Researcher: The target is a DUF4399 domain-containing protein from Sphingomonadaceae, possibly a single domain of it: MRFGSLTLAAALLLATPALAEVPIDPGQTATIRLSPQGELAYPVAPVPPHAPANHGAILSVDIDEPGLYHVALGAPGWIDVYRDGKPLASTGHRHGEPGSSIAKIVDFELAVGHYTLALSGMTGGEVSVSVSR

The starting design is a 63-residue minibinder: DEMVKYRTSRLLQYVGDFAPKVEIEVYEDEEKGLVYKIYAYVDGKLRVYKYYAKENKLEEVEA

The two are predicted to dock like this:
Amino acid sequence: MRFGSLTLAAALLLATPALAEVPIDPGQTATIRLSPQGELAYPVAPVPPHAPANHGAILSVDIDEPGLYHVALGAPGWIDVYRDGKPLASTGHRHGEPGSSIAKIVDFELAVGHYTLALSGMTGGEVSVSVSR
Amino acid sequence: DEMVKYRTSRLLQYVGDFAPKVEIEVYEDEEKGLVYKIYAYVDGKLRVYKYYAKENKLEEVEA
Repeated sequence: MRFGSLTLAAALLLATPALAEVPIDPGQTATIRLSPQGELAYPVAPVPPHAPANHGAILSVDIDEPGLYHVALGAPGWIDVYRDGKPLASTGHRHGEPGSSIAKIVDFELAVGHYTLALSGMTGGEVSVSVSR
Repeated sequence: DEMVKYRTSRLLQYVGDFAPKVEIEVYEDEEKGLVYKIYAYVDGKLRVYKYYAKENKLEEVEA
């Protein structure tokens, strides 16, 4: 019986498009709850994850001064930045110092504007995130 | 190509989690489409990966 495919498709449409980007402010550290990547609408699909590193988040940030920005995560993971649905190439990356609260830093040259910040490849729970100059 | 630049930077970020030195070559395969061949040095040993952009698949291959 094929009735389940139609019902399932309708339910998936309602759940997926409704998720909003979580806004964050530059210069502040935010604590972000991570979700399974399958529940998130990434503009470009991340490299397929392996459990338990299969969580992420979709955030937004407004940039009011142009320059080189550092995106820092308190746990291992991957960072992508988008403008108008188009991905930006990062300009560098590094790990945090041993013993620090920072695990990963990725650099982006950003003009003034509204950006999407996507996290992927992370273990579930929460993570500290910051965007700074 | 802007997508090539983006995907290259993303793969550098990903492989950089475990390899301090990484080189990436991009080529087109008739069957697989764009392939990113990744040369990573881990503890002085070469490890080679391929990312298949059409399939969104990453695998380790023989060096």

Where do they meet?

Modeller: The binder's first helix lies against target strands bearing Trp78, Ile79, Asp80, His93, His95, Lys104 and Val106, and the loop from Pro87 to Ser90. That helix and the binder's later strands also meet the target loop from Val44 to Pro48. All structures and binding outcomes here are computed predictions, not measurements.

Researcher: In the binder, Leu12 hydrogen-bonds through its backbone to target His93, while Gln13 rests against target Trp78, Ile79 and Val106 and bonds to the Ile79 backbone. Does L12F+Q13N gain or lose affinity?

Modeller: It loses a great deal of predicted affinity, and no reliable bound arrangement emerges. Asparagine may be too short to reach the target backbone, though the phenylalanine could also be responsible. The starting design stays.

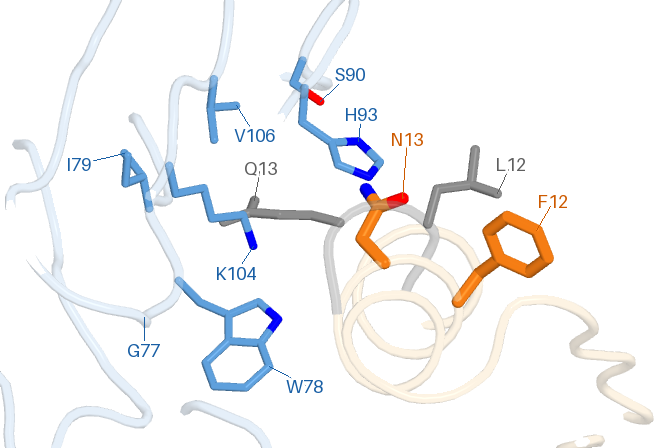
L12F+Q13N near target Trp78, Ile79 and His93, with old side chains gray, new ones orange and target residues blue. Each close-up shows one of several predicted models, with close polar atoms joined by dashes; the discussion ignores those that don't recur across predictions.

Researcher: Binder Lys5 grazes target Ala89, and Arg10 bonds to the backbone of target Ala45 while contacting Pro46 and Asp80. How does K5D+R10M compare with the start?

Modeller: It outperforms it in predicted binding and becomes the best design so far. Asp5 still only grazes Ala89, Met10 settles against target Val47, and binder Asp17 loses its hydrogen bond to target His95. A flexible nonpolar chain may suit Val47, and aspartate may favor the helix's amino end, but neither edit can be credited separately.

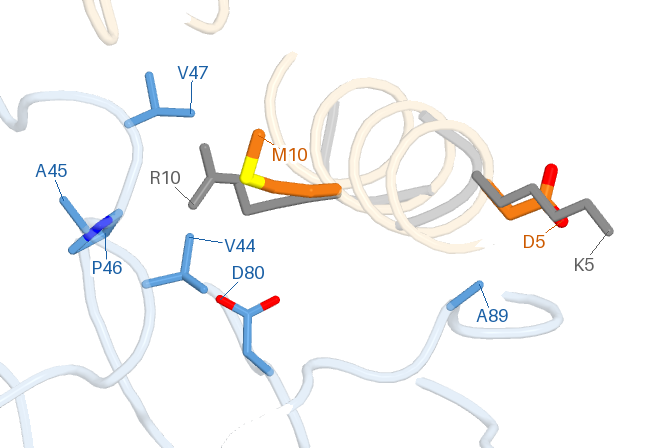
K5D+R10M near target Ala45, Val47, Asp80 and Ala89.

Researcher: With those edits carried forward, binder Ser9 sits against target Ala89 and Ser90, bonding to the latter's backbone. Does S9I leave binding intact?

Modeller: No, it severely impairs predicted binding, leaving the binder's placement uncertain. Isoleucine lacks the hydroxyl for that bond, and its branched bulk probably crowds the loop.

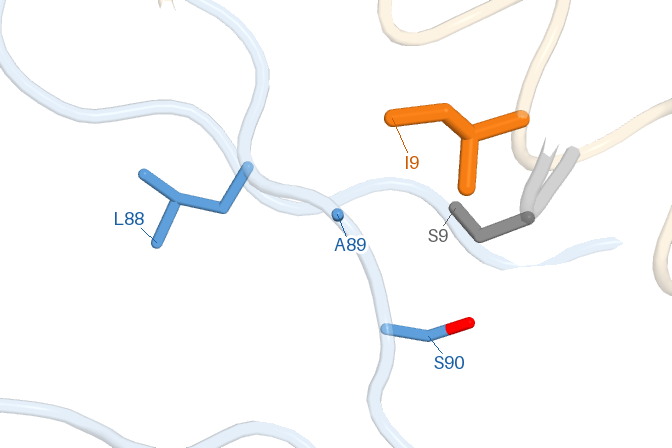
S9I overlaid on the earlier pose, beside target Leu88, Ala89 and Ser90.

Researcher: Binder Tyr6 hydrogen-bonds to target Asp80 and lies against Pro87 and Leu88, while binder Glu28 has no steady contact. Would Y6R+E28Y beat the best design so far?

Modeller: Probably not; it is predicted to fall far short, with no convincing complex. Arginine could in principle pair with Asp80, but may not replace the ring's fit against the loop. The effect of E28Y is not separable.

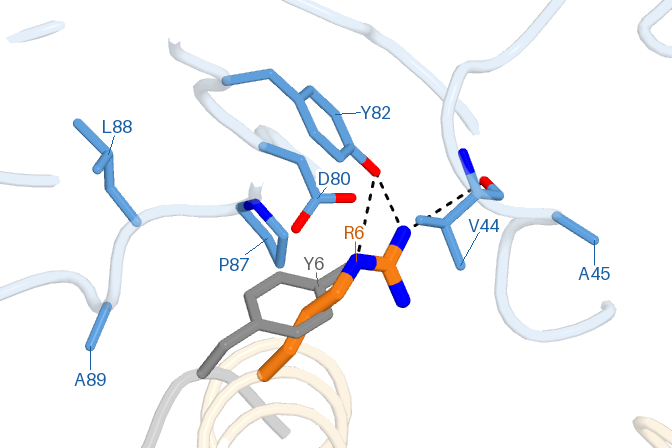
Y6R near target Asp80, Pro87 and Leu88.

Researcher: Binder Met10 leans on target Val47, which binder Leu11 only brushes. Would you keep M10Y+L11I or drop it?

Modeller: Drop it; modelled binding suffers badly, and the binder finds no dependable position. A rigid ring may not fit where methionine bends, or the beta-branched isoleucine may weaken the helix.

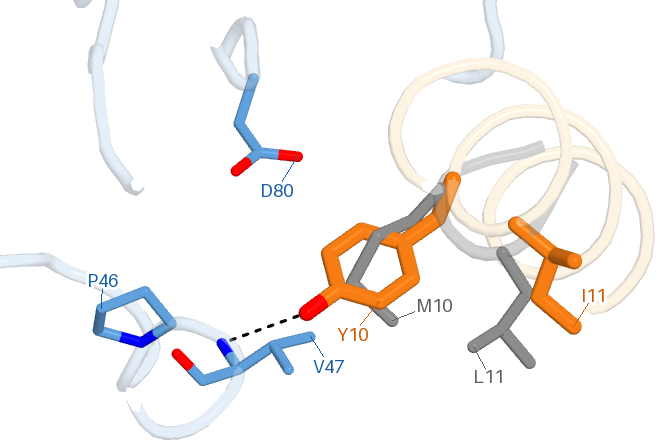
M10Y+L11I near target Pro46, Val47 and Asp80.

Researcher: Binder Met3 touches target Pro87. Binder Gln13 now contacts target Trp78 and Val106 and bonds to Lys104 and the Ile79 backbone. Tell me whether M3Y+Q13I gains or loses affinity.

Modeller: It loses heavily in the prediction, and its contacts cannot be assigned. Isoleucine cannot make either of glutamine's side-chain hydrogen bonds, which is a plausible cause, although M3Y may contribute.

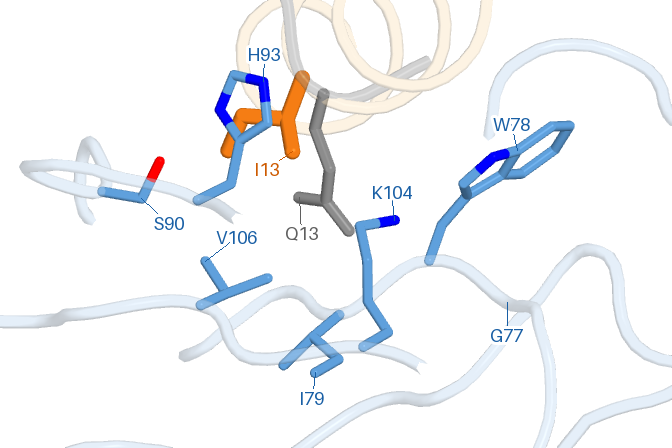
Q13I overlaid on the earlier pose, among target Trp78, Ile79, Lys104 and Val106.

Researcher: Y6A+Q13V replaces the tyrosine bonded to target Asp80 and the glutamine bonded to target Ile79 and Lys104. How does it compare with the best design so far?

Modeller: It falls far short in computed affinity, without a settled binding mode. Both side chains shrink and lose their polar groups, so two anchors probably go at once.

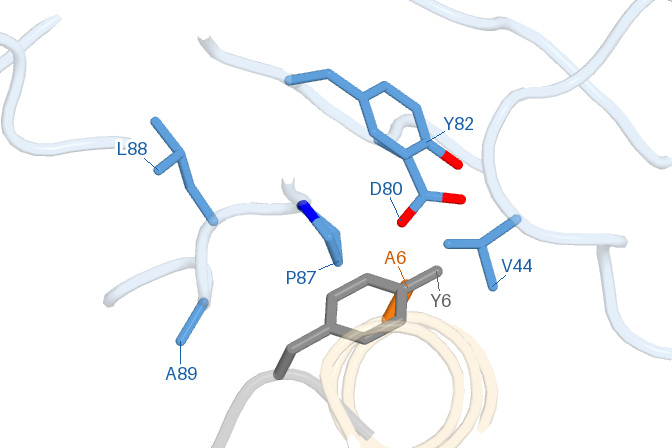
Y6A overlaid on the earlier pose, near target Asp80, Tyr82 and Pro87.

Researcher: Does M3D, replacing the methionine against target Pro87, leave binding intact?

Modeller: No, it impairs predicted binding. Asp3 makes no lasting contact, and binder Asn56 loses its packing against target Pro48, although binder Asp17 regains its bond to target His95. Proline's nonpolar ring likely prefers methionine to a short, charged group.

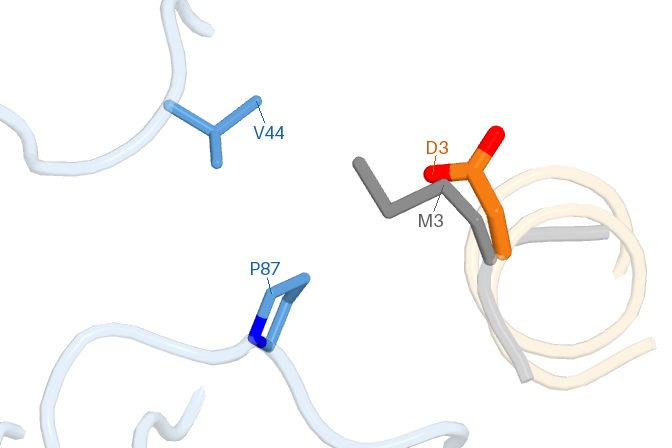
M3D near target Val44 and Pro87.

Researcher: Binder Asp17 hydrogen-bonds to target Trp78 and forms a salt bridge with Lys104. Binder Asn56 bonds to the backbone of target Pro46 and touches Pro48. If built, would D17L+N56W beat the best design so far?

Modeller: Probably not; it is expected to bind far worse, and no clear complex forms. Leucine cannot pair with lysine, and tryptophan may be too large beside the prolines. Either could account for the loss.

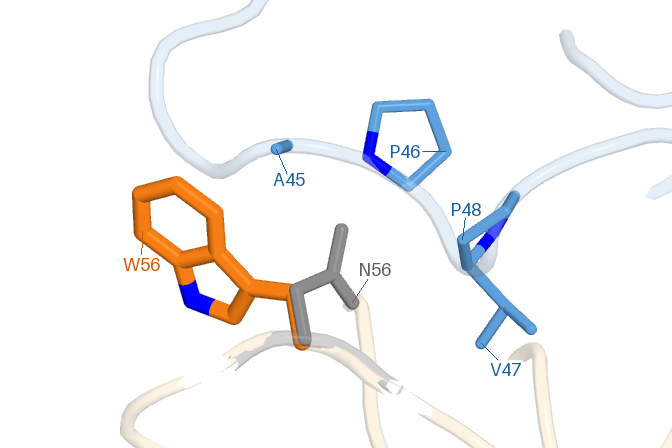
N56W overlaid on the earlier pose, beside target Pro46, Val47 and Pro48.

Researcher: Binder Tyr14 lies against target Val47 and Trp78. Y14M+D17M changes it along with the aspartate paired with target Lys104. Keep or drop?

Modeller: Drop it; predicted binding suffers greatly, with no trustworthy placement. This variant also removes the salt bridge, which suggests that Asp17 matters, but again another edit accompanies it.

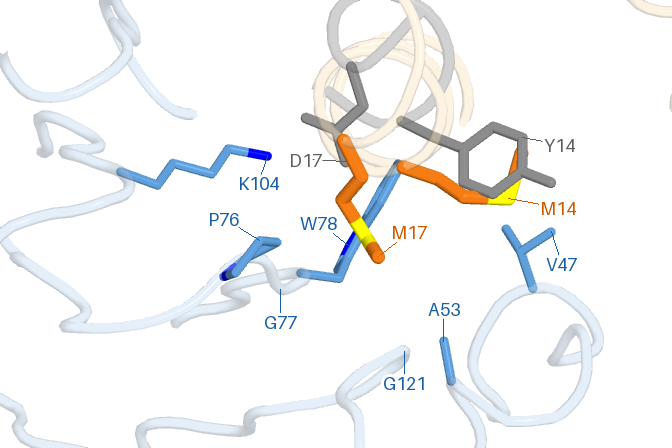
Y14M+D17M near target Val47, Trp78 and Lys104.

Researcher: Binder Asp5 and Tyr51 only skim target Ala89 and Val47, respectively. Does D5L+Y51R gain or lose affinity?

Modeller: It loses much of its computed affinity, and the docking is unresolved. Such light contacts don't explain that. Replacing a strand tyrosine might disturb the binder's own fold, but this is conjecture.

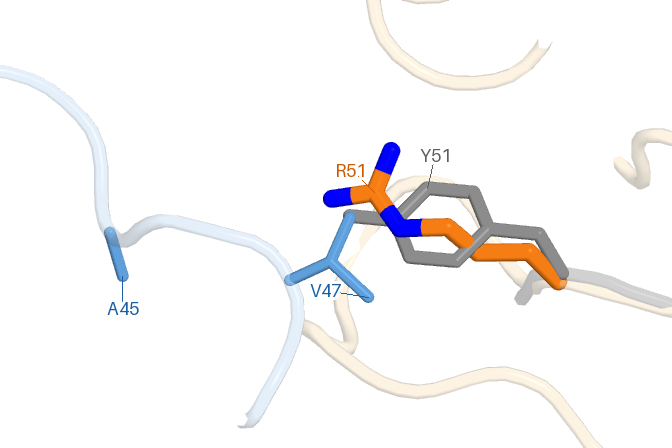
Y51R overlaid on the earlier pose, near target Ala45 and Val47.

Researcher: Pro20 sits in a binder loop with no regular target contact. How does P20V compare with the best design so far?

Modeller: It matches it closely in predicted affinity and is not carried forward. Valine doesn't engage the target either, which probably explains the tolerance.

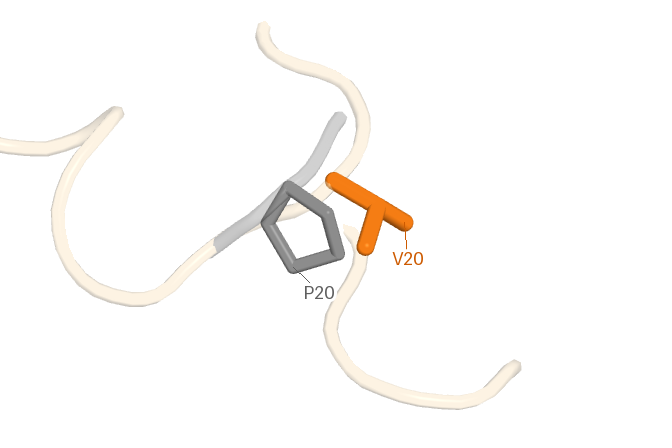
P20V, with no target residue close enough to be drawn.

Researcher: Does Q13F alone, replacing the glutamine bonded to target Ile79 and Lys104, leave binding intact?

Modeller: No, modelled binding is badly impaired and the interface becomes indeterminate. This isolates position 13. Despite the nonpolar target Trp78 and Val106 nearby, it seems to need an amide with enough reach, which also fits the asparagine, isoleucine and valine variants.

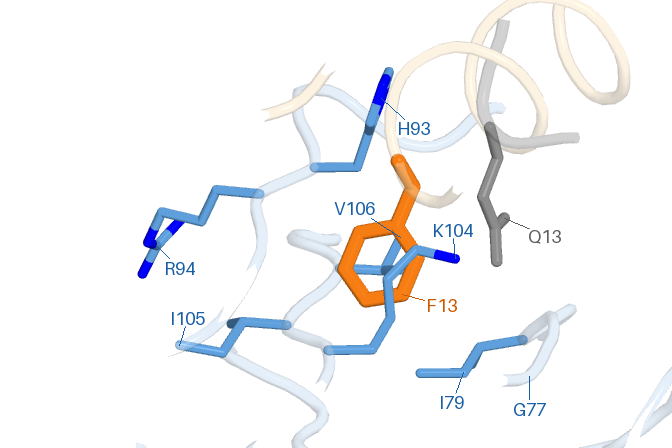
Q13F overlaid on the earlier pose, among target Ile79, His93, Lys104 and Val106.

Researcher: S9I+Y14F alters the serine bonded to target Ser90 and the tyrosine against target Val47 and Trp78. Would it beat the best design so far?

Modeller: Probably not; the prediction puts it far behind, with no credible bound structure. S9I is very damaging alone, so this says little about Y14F.

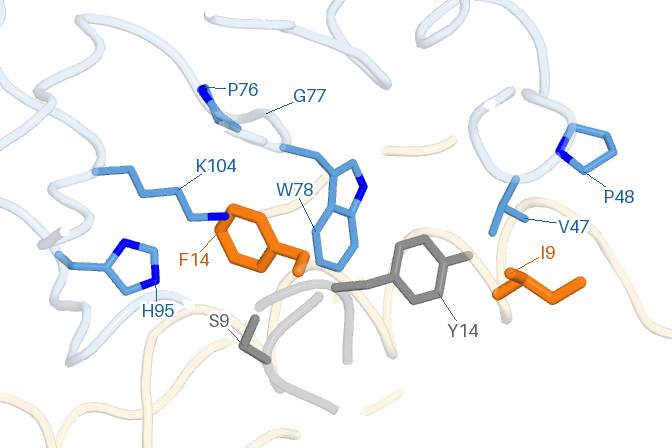
The S9I+Y14F variant, with target Val47, Trp78 and His95.

Researcher: Would you keep or drop Y14V, which changes only that tyrosine against target Val47 and Trp78?

Modeller: Keep it; predicted binding improves, and it joins K5D+R10M in the best design so far. Val14 retains both contacts, and binder Met10 gains one with target Asp80. A compact nonpolar group seems sufficient here and may let the helix seat more closely.

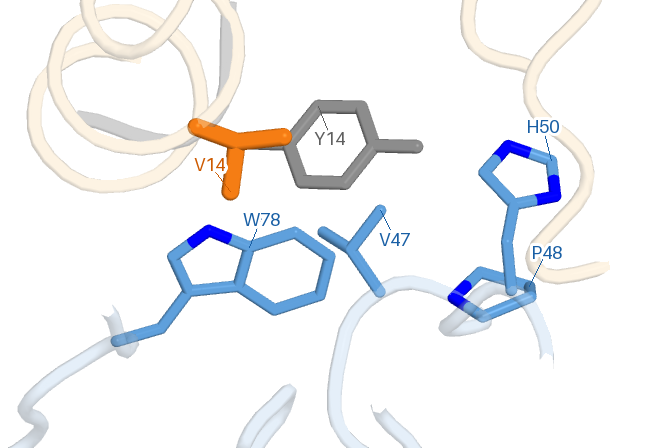
Y14V near target Val47, Pro48, His50 and Trp78.

Researcher: In that design, binder Asp5 and Leu11 have just glancing contacts with target Ala89 and Val47, respectively. Does D5I+L11M gain or lose affinity?

Modeller: It loses predicted affinity sharply, and no firm pose remains. The contacts offer no explanation. Both variants with a nonpolar residue at position 5 fare badly, hinting at a preference for polarity, but each carries a second edit.

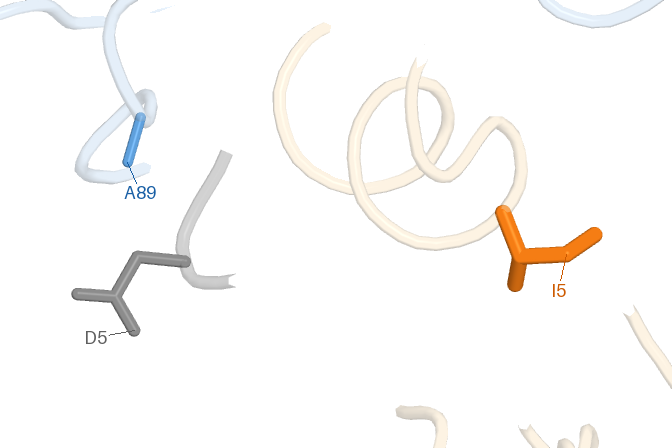
D5I overlaid on the earlier pose, beside target Ala89.

Researcher: Binder Arg7 brushes target Val44, and binder Val14 contacts target Val47 and Trp78. How does R7I+V14Y compare with the best design so far?

Modeller: It falls far short in modelled binding. Ile7 has no steady contact, and the restored Tyr14 keeps only Trp78. Binder Met10 shifts from target Asp80 to Val47, while binder Gln13 gains packing against target Lys104. Undoing Y14V likely explains part of the loss, and R7I may add to it.

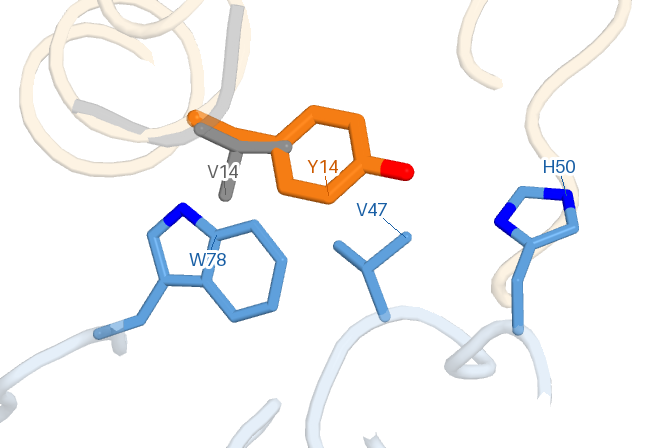
V14Y near target Val47, His50 and Trp78.

Researcher: Binder Asn56 still bonds to the backbone of target Pro46 and rests against Pro48. Does N56H leave binding intact?

Modeller: No, it greatly impairs predicted binding, and the binder cannot be placed with confidence. Histidine can donate a hydrogen bond, but its ring probably cannot match the small amide's geometry.

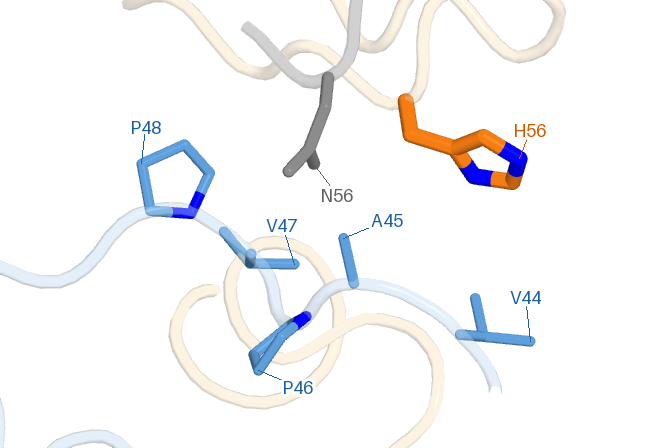
N56H overlaid on the earlier pose, beside target Pro46, Val47 and Pro48.

Researcher: Would N56Y, replacing the same asparagine beside target Pro46 and Pro48, beat the best design so far?

Modeller: Probably not; it too is predicted to fall far short, with no well-defined interface. Together with the histidine and tryptophan variants, it suggests that this spot accommodates rings poorly.

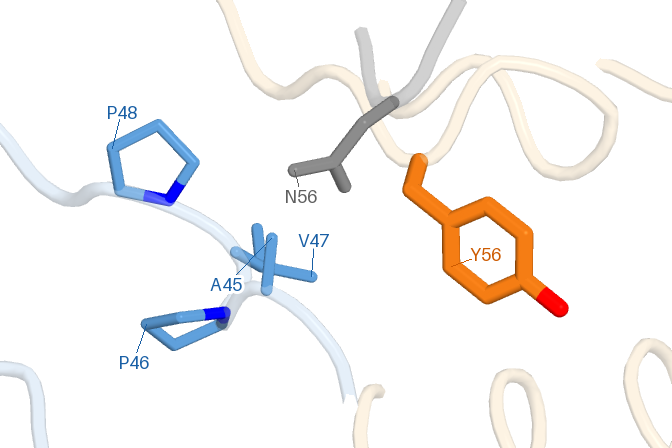
N56Y near target Ala45, Pro46, Val47 and Pro48.

Researcher: Which design is best overall?

Modeller: The one carrying K5D+R10M+Y14V, which has a confidently modelled interface and far better predicted binding than the start: DEMVDYRTSMLLQVVGDFAPKVEIEVYEDEEKGLVYKIYAYVDGKLRVYKYYAKENKLEEVEA

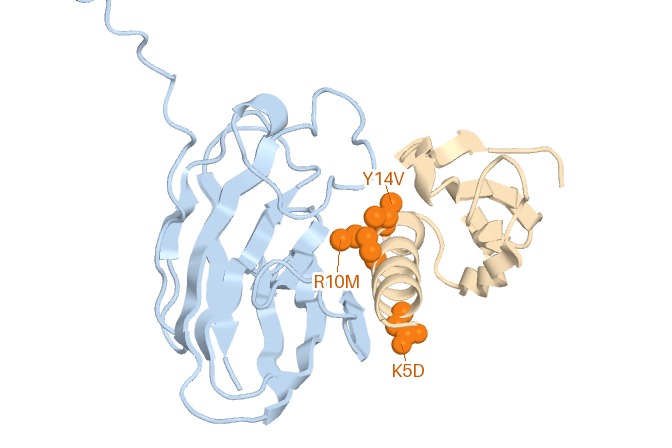
The whole final complex, with the target pale blue, the binder pale orange and side chains that differ from the start as orange spheres.

Researcher: What does this target want from a binder?

Modeller: The predictions favor a helix with closely fitted polar groups, backed by a strand contact. The clearest evidence concerns binder side chains that bond to the target backbone: a small serine at 9 for Ser90, a glutamine at 13 for Ile79, and an asparagine at 56 for Pro46. Tyrosine at 6 for target Asp80 and aspartate at 17 for target Trp78, His95 and Lys104 also appear important, though that evidence comes from paired edits.

Around these, the predictions favor modest nonpolar side chains: methionine at 3 against target Pro87, valine rather than tyrosine at 14 against target Val47 and Trp78, and methionine at 10, which ends up against target Trp78 and Asp80. The benefit of that last residue is seen only together with aspartate at 5. They argue against trading the polar anchors for greasy or bulky groups, putting aspartate at 3, or assuming that a lightly contacting position is free to change.